The target is a ribosomal protein eL8/eL30/eS12/Gadd45 domain-containing protein from Apansporoblastina.

Target sequence: MAKKITKQTGISTQLPLAMRTGKFAAGFKRTLLNIIKNKAQCVIVAANIPEDMRRLLEYYCVLSNNTPMKFYEGSNNELSVLAGLKFRTSVISILDQGEADLIGQAE

Starting nanobody, numbered sequentially along the chain: DVQLQASGGGSVQAGGSLRLSCVASQNISDLDFVGWYRQVPGSQRERVALILLDIILYAGSVEGRFTISRDNAKNSIYLQMNNLKPEDSAVYYCRAYLGDDYWGQGTQVTVSS

This is the structural model for those sequences.
């Protein structure tokens, strides 16, 4: 458990940059597919994601070469607003972080 | 918004059967998951049965007695409840999820000994 890591405030600043400069897929089904195909660099989940959905995502992230999961402390609504989306989602997969640093802090 | 309307509840004696139905206002094949939850007064809603993509999950207390299914053509989700027990008495709610939660109004199931 590294103390140097994992400030949830990092998502607040880095996710908008990743959405502008990188590649992503929003939504549970698209994200799960990207995890299975090992295309996701990381997965961002909202604090209120349903438990069964979270567990399934965690399972496949482990199987897909330990794809990082980052937990955003806000709700699905707050995550969607942060990401600039016009619909609600509790999960976003990052395929290419672009100029953002969402992955560099992961262990 | 997904609107859900549940029906099929009622009173039966132990050992009996009921079939619950839930009609969705939009194409259920587009949803992340659909399922049935139940609640007795003073307790939290508990998962009874869930279709998460193609994976079916049941609460241990109902496995083997209850069967969840869906009919995409009718935008409907069903819960076949066999060999009912008094502890199955509850308000049953259908739930759908697509980026957010949607709940039906519930239907009462009462099982008498």
């Amino acid at each position: 458990m590294a103390k140097k890591i994992t400030k949830q405030t990092g998502i607040s600043t880095q996710l908008p940059l990743a959405m502008r400069t990188g590649k992503f897929a929003a939504g549970f089904k698209r994200t799960l597919l990207n995890i299975i195909k090992n295309k996701a660099q990381c997965v961002i989940v909202a604090a209120n994601i349903p438990e069964d959905m979270r567990r399934l995502l965690e399972y496949y992230c482990v199987l897909s070469n330990n794809t990082p999961m980052k937990f955003y402390e806000g709700s699905n609504n707050e995550l969607s607003v942060l990401a600039g989306l016009k619909f609600r989602t509790s999960v976003i997969s990052i395929l290419d972080q672009g100029e953002a640093d969402l992955i560099g802090q992961a262990e | 918004d997904v609107q859900l309307q549940a029906s099929g509840g009622g009173s039966v004696q132990a050992g009996g059967s009921l079939r619950l139905s839930c009609v969705a206002s939009q194409n259920i094949s587009d949803l992340d998951f659909v399922g049935w939850y139940r609640q007795v007064p003073g307790s939290q809603r508990e998962r009874v049965a869930l279709i998460l993509l193609d994976i079916i999950l049941y609460a241990g207390s109902v496995e083997g007695r209850f069967t969840i299914s869906r009919d995409n053509a009718k935008n409907s989700i069903y819960l076949q409840m066999n060999n009912l027990k008094p502890e199955d008495s509850a308000v049953y709610y259908c739930r759908a999820y697509l980026g957010d939660d949607y709940w039906g109004q519930g239907t009462q199931v009462t099982v008498s000994s």

All structures and binding effects described here are computed, not measured.

The first variant puts glutamate in place of the binder's Leu31, valine in place of Phe33 and aspartate in place of Leu53. In CDR1, the Leu31 backbone hydrogen-bonds to target Lys29, and Phe33 rests on target Pro50 and Met53; in CDR2, Leu53 lies against target Phe28 and Lys29. The combination is instructive because it greatly impairs predicted binding. No reliable pose emerges, perhaps because nonpolar contact is traded for charge.

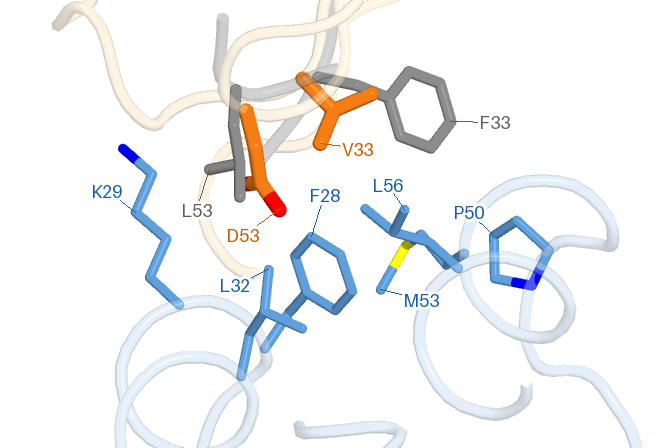
Valine for Phe33 and aspartate for Leu53, overlaid on the earlier pose near target Phe28, Lys29, Pro50 and Met53, with old side chains gray, new ones orange and target residues blue. Throughout, dashed lines are the polar contacts of just the one model drawn; only those that persist from model to model count as bonds in the text.

Next, tryptophan stands in place of Tyr97, a CDR3 residue that contacts target Pro50 and Met53 and hydrogen-bonds to target Ser90. In this variant, the predicted interaction is much weakened. The binder has no dependable placement; losing the hydroxyl may be costly in this setting.

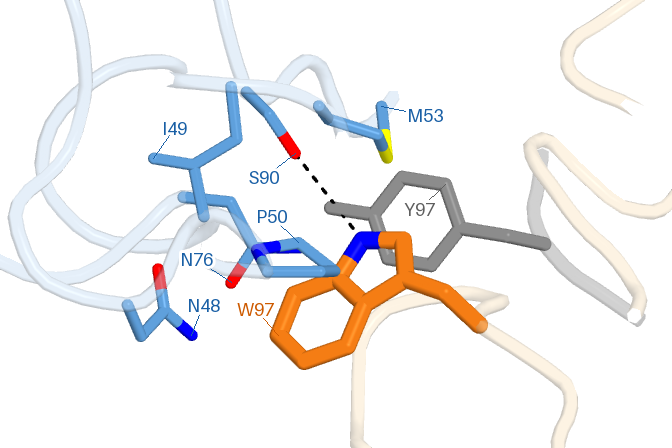
Tryptophan for Tyr97, with target Pro50, Met53 and Ser90.

Threonine in place of Ile55 alters a CDR2 residue that leans on target Leu56. The computed verdict is stabilizing for binding, and this variant becomes the running best. Thr55 makes no lasting contact with the target, so the contacts do not explain the gain.

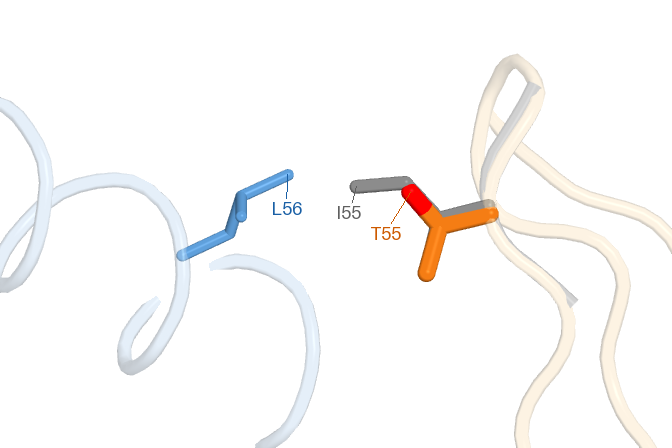
Threonine for Ile55, with target Leu56.

With Thr55 carried forward, glutamate is tried in place of Gly99, whose backbone in CDR3 hydrogen-bonds to target Asn76. The change merits a look because it sharply impairs predicted binding. Glu99 keeps that bond and also lies against target Arg88, which leaves the loss unexplained.

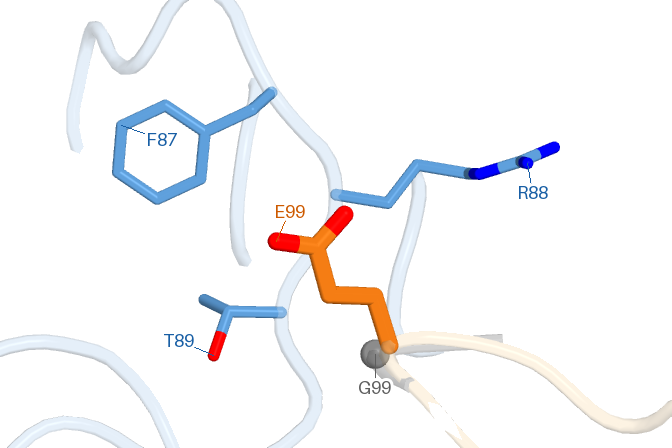
Glutamate for Gly99, with target Phe87, Arg88 and Thr89.

Another variant has glycine in place of both Leu31 and Tyr97, and tyrosine in place of Leu50. Leu31 bonds through its backbone to target Lys29, Tyr97 meets target Pro50, Met53 and Ser90, and Leu50 in CDR2 touches target Asp52. Here the modelled interaction is greatly weakened. No pose is convincing, plausibly because the glycines loosen their loops and remove an aromatic contact.

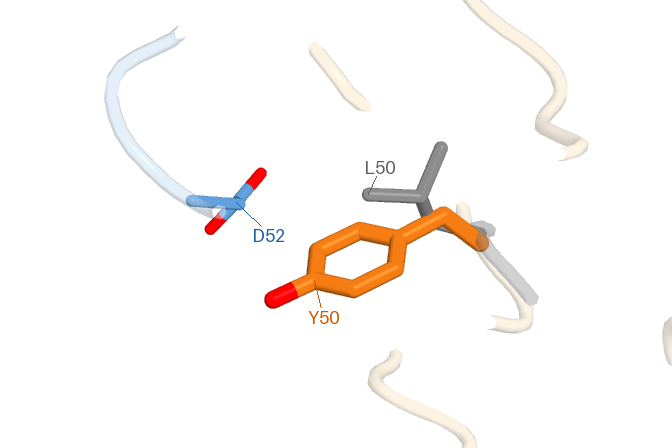
Tyrosine for Leu50, overlaid on the earlier pose beside target Asp52.

Proline goes in place of both Asp32 and Leu50, with arginine in place of Tyr97. Asp32 in CDR1 touches target Phe28, Leu50 touches target Asp52, and Tyr97 covers target Pro50 and Met53. The predicted verdict is strongly destabilizing. The placement becomes uncertain: prolines may distort the backbone, and arginine may suit the nonpolar patch poorly.

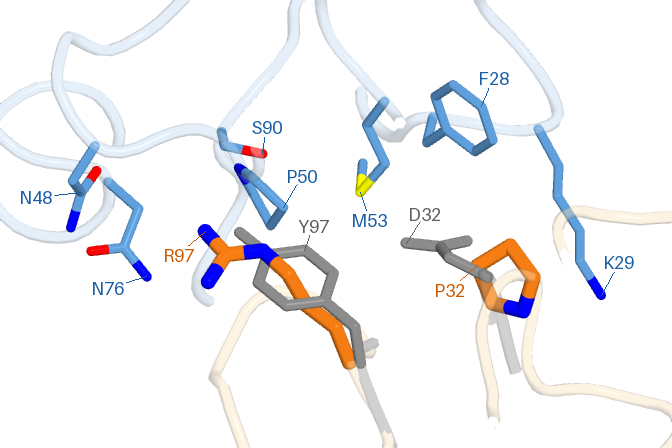
Arginine for Tyr97 and proline for Asp32, overlaid on the earlier pose near target Phe28, Pro50 and Met53.

The next changes are glutamate in place of Asp32, histidine in place of Leu52 and phenylalanine in place of Leu53. All the old residues touch target Phe28; Leu52 in CDR2 also reaches target Asp52, Met53 and Leu56, and Leu53 reaches target Lys29. The set is of interest because it severely impairs computed binding. No trustworthy pose results, possibly because rigid rings fit the target's helices less well than leucines.

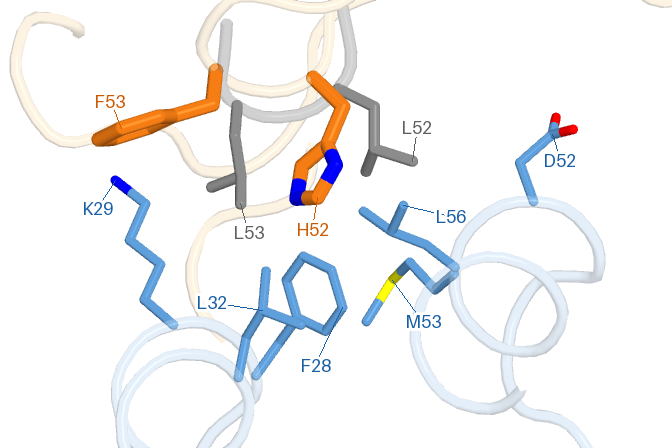
Histidine for Leu52 and phenylalanine for Leu53, overlaid on the earlier pose near target Phe28, Lys29, Met53 and Leu56.

Leucine in place of Phe33 comes with aspartate in place of Gly99 and glycine in place of Asp100. Phe33 contacts target Pro50 and Met53, Gly99 and Asp100 hydrogen-bond to target Asn76, and Asp100 forms a salt bridge with target Arg88. In this variant, the predicted interaction is much weaker. Asp99 takes over the salt bridge, Gly100 makes no steady contact, and Leu33 keeps only Met53, which the binder's Asp32 now also touches. Binder residues 29 to 31 lose their backbone bonds to target Lys29. The relocated salt bridge apparently does not offset these losses.

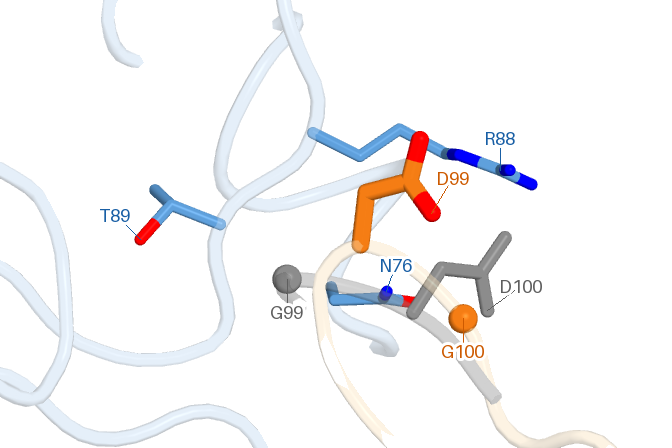
Aspartate for Gly99 and glycine for Asp100, with target Asn76, Arg88 and Thr89.

Asparagine in place of Asp32, which lies against target Phe28, removes a charge with little change in shape. The computed verdict is heavily destabilizing. The binder finds no reliable position. Attraction to the nearby target Lys29 may matter, although the contacts do not show this.

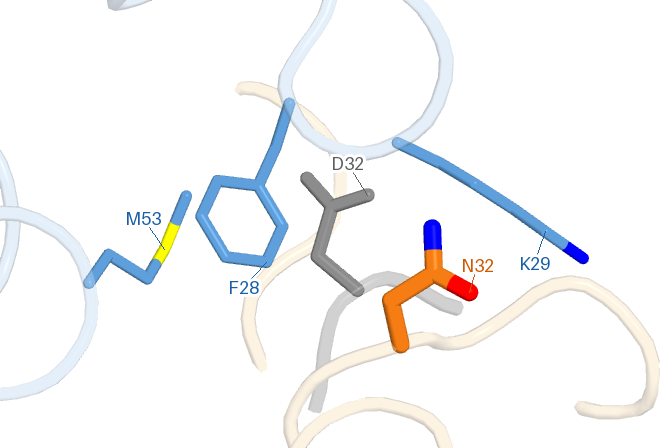
Asparagine for Asp32, with target Phe28, Lys29 and Met53.

Serine in place of Asp100 alters the CDR3 residue that hydrogen-bonds to target Asn76 and pairs with target Arg88. This change deserves attention because it greatly impairs predicted binding. Ser100 hydrogen-bonds to both, and the binder's Asp1 picks up a salt bridge to Arg88. Neither seems to make up for the charge lost at position 100.

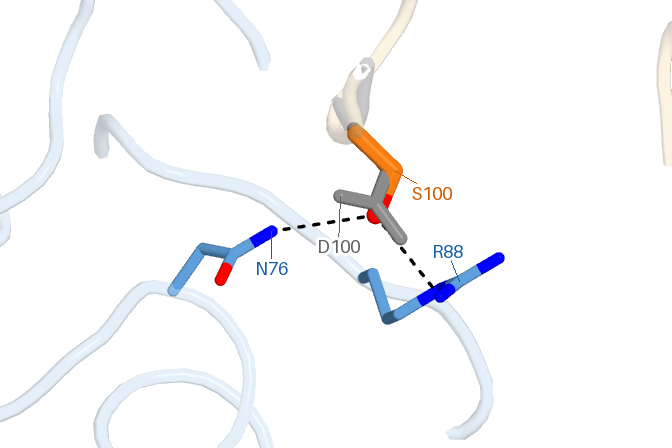
Serine for Asp100, with target Asn76 and Arg88.

Tryptophan in place of Tyr97 returns, now alongside Thr55, where the tyrosine still meets target Pro50, Met53 and Ser90. The modelled interaction is again much weakened. No dependable pose appears, suggesting that Thr55 does not help to accommodate the new ring.

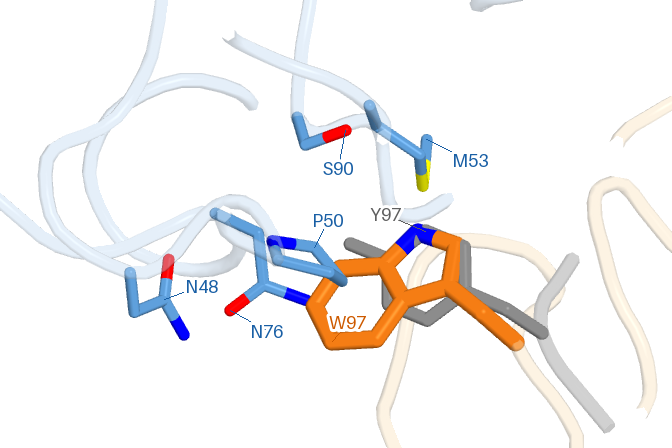
Tryptophan for Tyr97, with target Asn48, Pro50, Met53 and Ser90.

A further variant has isoleucine in place of Leu31, serine in place of Asp32 and aspartate in place of Gly99. The old residues contact target Lys29, Phe28 and Asn76, respectively. The predicted verdict is strongly destabilizing. The pose is unresolved; removing the charge of Asp32 may contribute, as it may with asparagine.

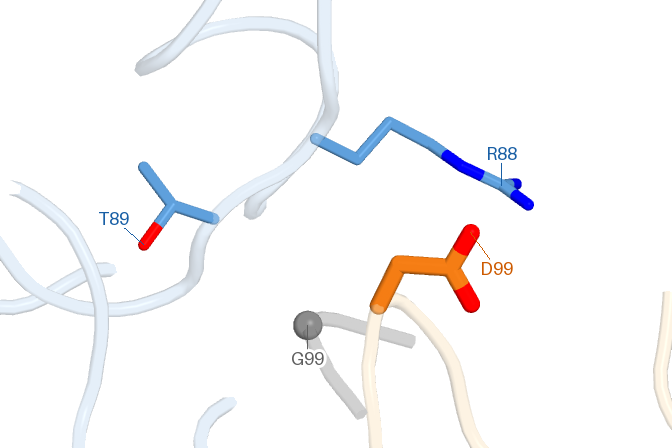
Aspartate for Gly99, with target Arg88 and Thr89.

Glutamine in place of Leu52 is combined with tyrosine in place of Leu53 and leucine in place of Gly99. The leucines together cover target Phe28, Lys29, Asp52, Met53 and Leu56, while Gly99 bonds to target Asn76. These changes are informative because they sharply impair computed binding. No credible placement remains, perhaps because a polar amide is ill suited to the largely nonpolar surface under position 52.

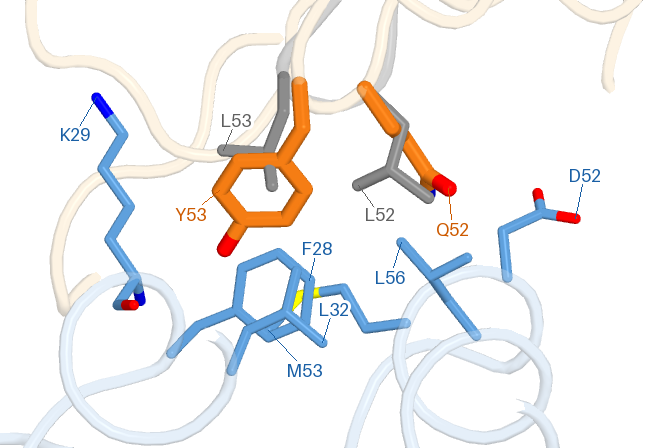
Glutamine for Leu52 and tyrosine for Leu53, overlaid on the earlier pose near target Phe28, Lys29, Met53 and Leu56.

Leucine in place of Phe33 is next joined by isoleucine in place of Thr55 and glutamate in place of Gly99. Phe33 rests on target Pro50 and Met53, Thr55 has no steady partner, and Gly99 bonds to target Asn76. In this variant, the predicted interaction is strengthened, and all three changes enter the running best.

Glu99 now lies along target Arg88, Thr89 and Ser90, hydrogen-bonding to Asn76 and Ser90 through its side chain and to Asn76 and Arg88 through its backbone. Leu33 touches target Met53, and Ile55 reaches target Tyr60. The binder's Asp32, Tyr37 and Arg95 gain contacts with target Met53, Asp52 and Pro50, respectively, while the CDR1 backbone bonds to target Lys29 disappear. Since glutamate alone was unfavorable, the combination may reseat the binder so that this side chain finds its polar partners.

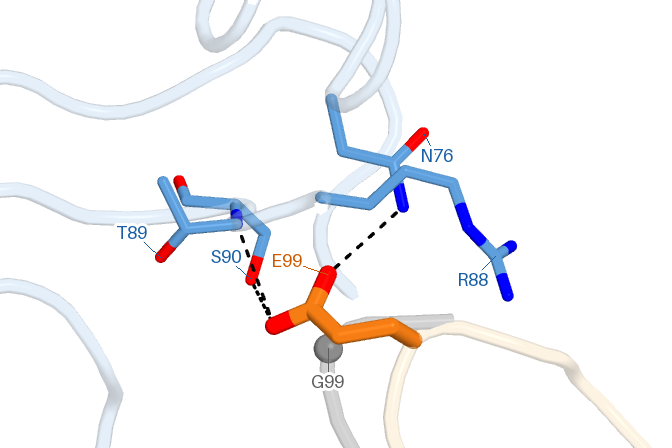
Glutamate for Gly99, with target Asn76, Arg88, Thr89 and Ser90.

On that background, phenylalanine stands in place of Tyr97 and serine in place of both Glu99 and Asp100. Tyr97 contacts target Pro50 and Met53, Glu99 bonds to target Asn76, Arg88 and Ser90, and Asp100 pairs with Arg88. The computed verdict is severely destabilizing. The pose is no longer reliable, probably because short, neutral serines cannot sustain the polar network.

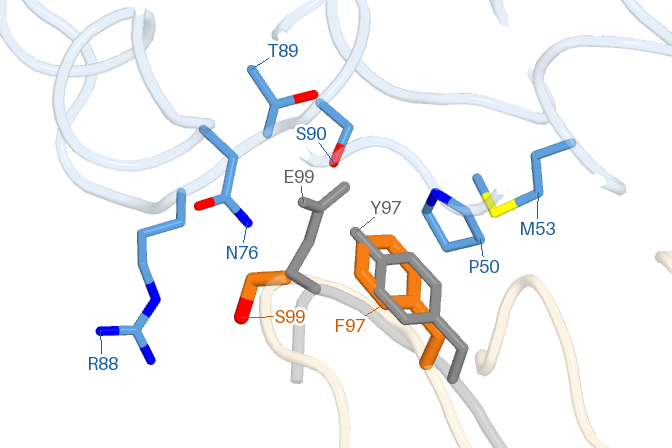
Serine for Glu99 and phenylalanine for Tyr97, with target Pro50, Met53, Asn76, Arg88 and Ser90.

The following variant has isoleucine in place of the binder's Leu33, glutamate in place of Arg95 and tryptophan in place of Tyr97. Leu33 touches target Met53, Arg95 in CDR3 touches target Pro50, and Tyr97 touches both. The set is worth examining because it greatly impairs predicted binding. The binder adopts a different pose, with Ile33 on target Lys29 and Leu33, Trp97 on target Arg30, and Glu95 salt-bridged to Lys29. The charge reversal may help draw it toward this basic patch.

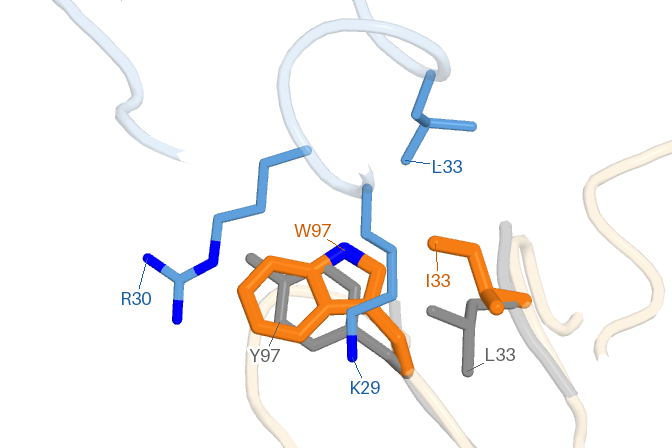
Tryptophan for Tyr97 and isoleucine for the binder's Leu33, with the old binder overlaid on the new pose near target Lys29, Arg30 and Leu33.

Aspartate in place of Ser29 accompanies isoleucine in place of Leu52 and tryptophan in place of Tyr97. In the running best, Ser29 in CDR1 has no steady contact, Leu52 touches only target Leu56, and Tyr97 covers target Pro50 and Met53. Here the modelled interaction is strengthened, and the variant becomes the running best.

Ile52 spans target Phe28, Asp52, Met53 and Leu56, Trp97 extends to target Asn48 and Ile49, and the binder's Leu33 gains target Pro50. Asp29 stays unengaged. The bond from Tyr37 to target Asp52 is lost, as is the one from the Glu99 backbone to target Arg88. Broader packing probably outweighs these losses, but no single change can be credited, and tryptophan's earlier results suggest that it depends on its neighbors.

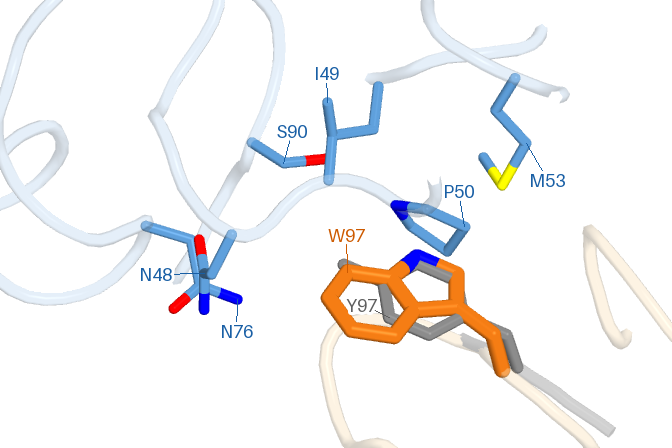
Tryptophan for Tyr97, with target Asn48, Ile49, Pro50 and Met53.

Asparagine in place of Asp32 is then tried with phenylalanine in place of Leu57 and tyrosine in place of Trp97. Asp32 contacts target Phe28 and Met53, Leu57 in CDR2 just grazes target Asp52, and Trp97 covers target Asn48, Ile49, Pro50 and Met53. The predicted verdict is destabilizing. Asn32 keeps the same partners, Phe57 meets target Leu56, and Tyr97 gives up Asn48 and Ile49 while bonding to target Ser90. Tyr37 regains its bond to target Asp52, but the binder's Leu33, Arg47 and Ile55 lose packing against target Pro50, Asp52 and Leu56, respectively. The reduced packing may account for the decline.

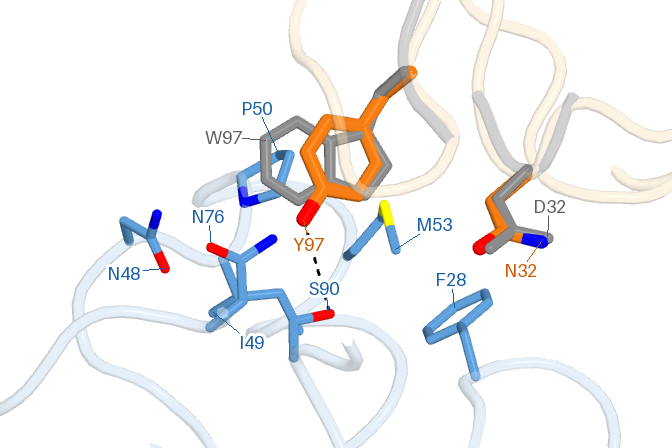
Tyrosine for Trp97 and asparagine for Asp32, with target Phe28, Asn48, Ile49, Pro50, Met53 and Ser90.

Serine in place of Leu33 comes with leucine in place of Ile52 and aspartate in place of Arg95. The binder's Leu33 and Arg95 both touch target Pro50, Leu33 also meets target Met53, and Ile52 spans target Phe28, Asp52, Met53 and Leu56. The combination is notable because it severely impairs computed binding. No reliable pose survives, plausibly because short polar side chains leave Pro50 poorly covered.

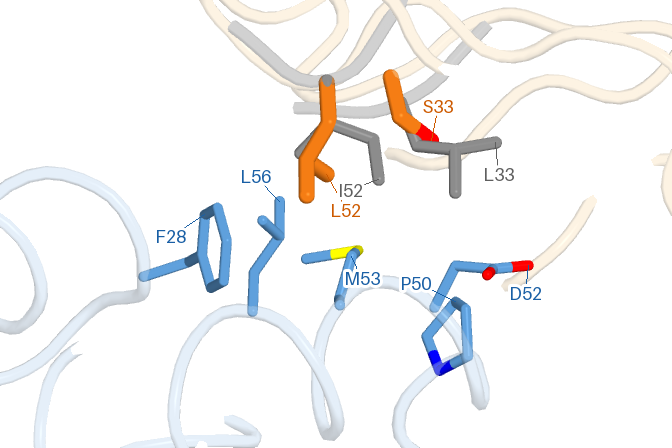
Leucine for Ile52 and serine for Leu33, overlaid on the earlier pose near target Phe28, Pro50, Met53 and Leu56.

The best design overall differs from the start by aspartate in place of Ser29, leucine in place of Phe33, isoleucine in place of Leu52, tryptophan in place of Tyr97 and glutamate in place of Gly99. It is predicted to bind far better than the start, with a confidently modelled interface.

Final sequence: DVQLQASGGGSVQAGGSLRLSCVASQNIDDLDLVGWYRQVPGSQRERVALIILDIILYAGSVEGRFTISRDNAKNSIYLQMNNLKPEDSAVYYCRAWLEDDYWGQGTQVTVSS

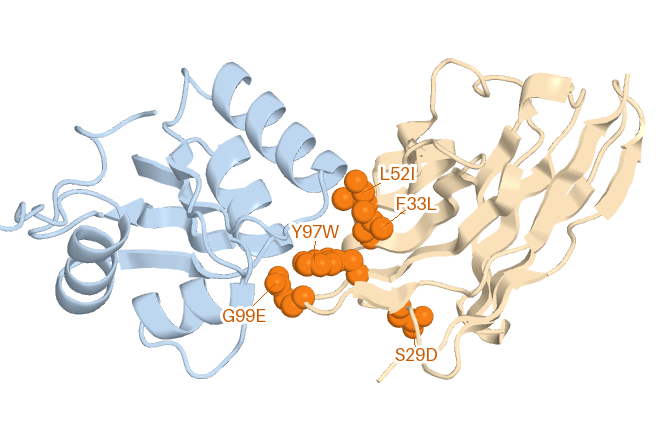
The final complex, with the target pale blue, the binder pale orange and side chains that differ from the start as orange spheres.

Against this target, the predictions favor nonpolar cover of Phe28, Pro50, Met53 and Leu56. The binder supplies it with aliphatic side chains at positions 33, 52 and 53 and a large aromatic ring at 97, supported by Asp32 on target Phe28 and Met53 and by Arg95 on target Pro50. Ile55 touches target Leu56, but that contact seems dispensable. The binder's Leu50 and framework Arg47 meet target Asp52, the arginine forming a salt bridge despite lying close to target Arg55.

At the polar patch of target Asn76, Arg88 and Ser90, the predictions favor acidic CDR3 side chains: Glu99 for hydrogen bonds and Asp100 for the salt bridge. Glu99 and Trp97 are favored only in combination with other changes, as each lowers predicted binding when introduced alone. The predictions disfavor removing the charge at binder position 32 or 100. Less certainly, since these changes came in groups, they also disfavor polar residues at 33, 52 or 53, an acid at 95 and a nonaromatic residue at 97.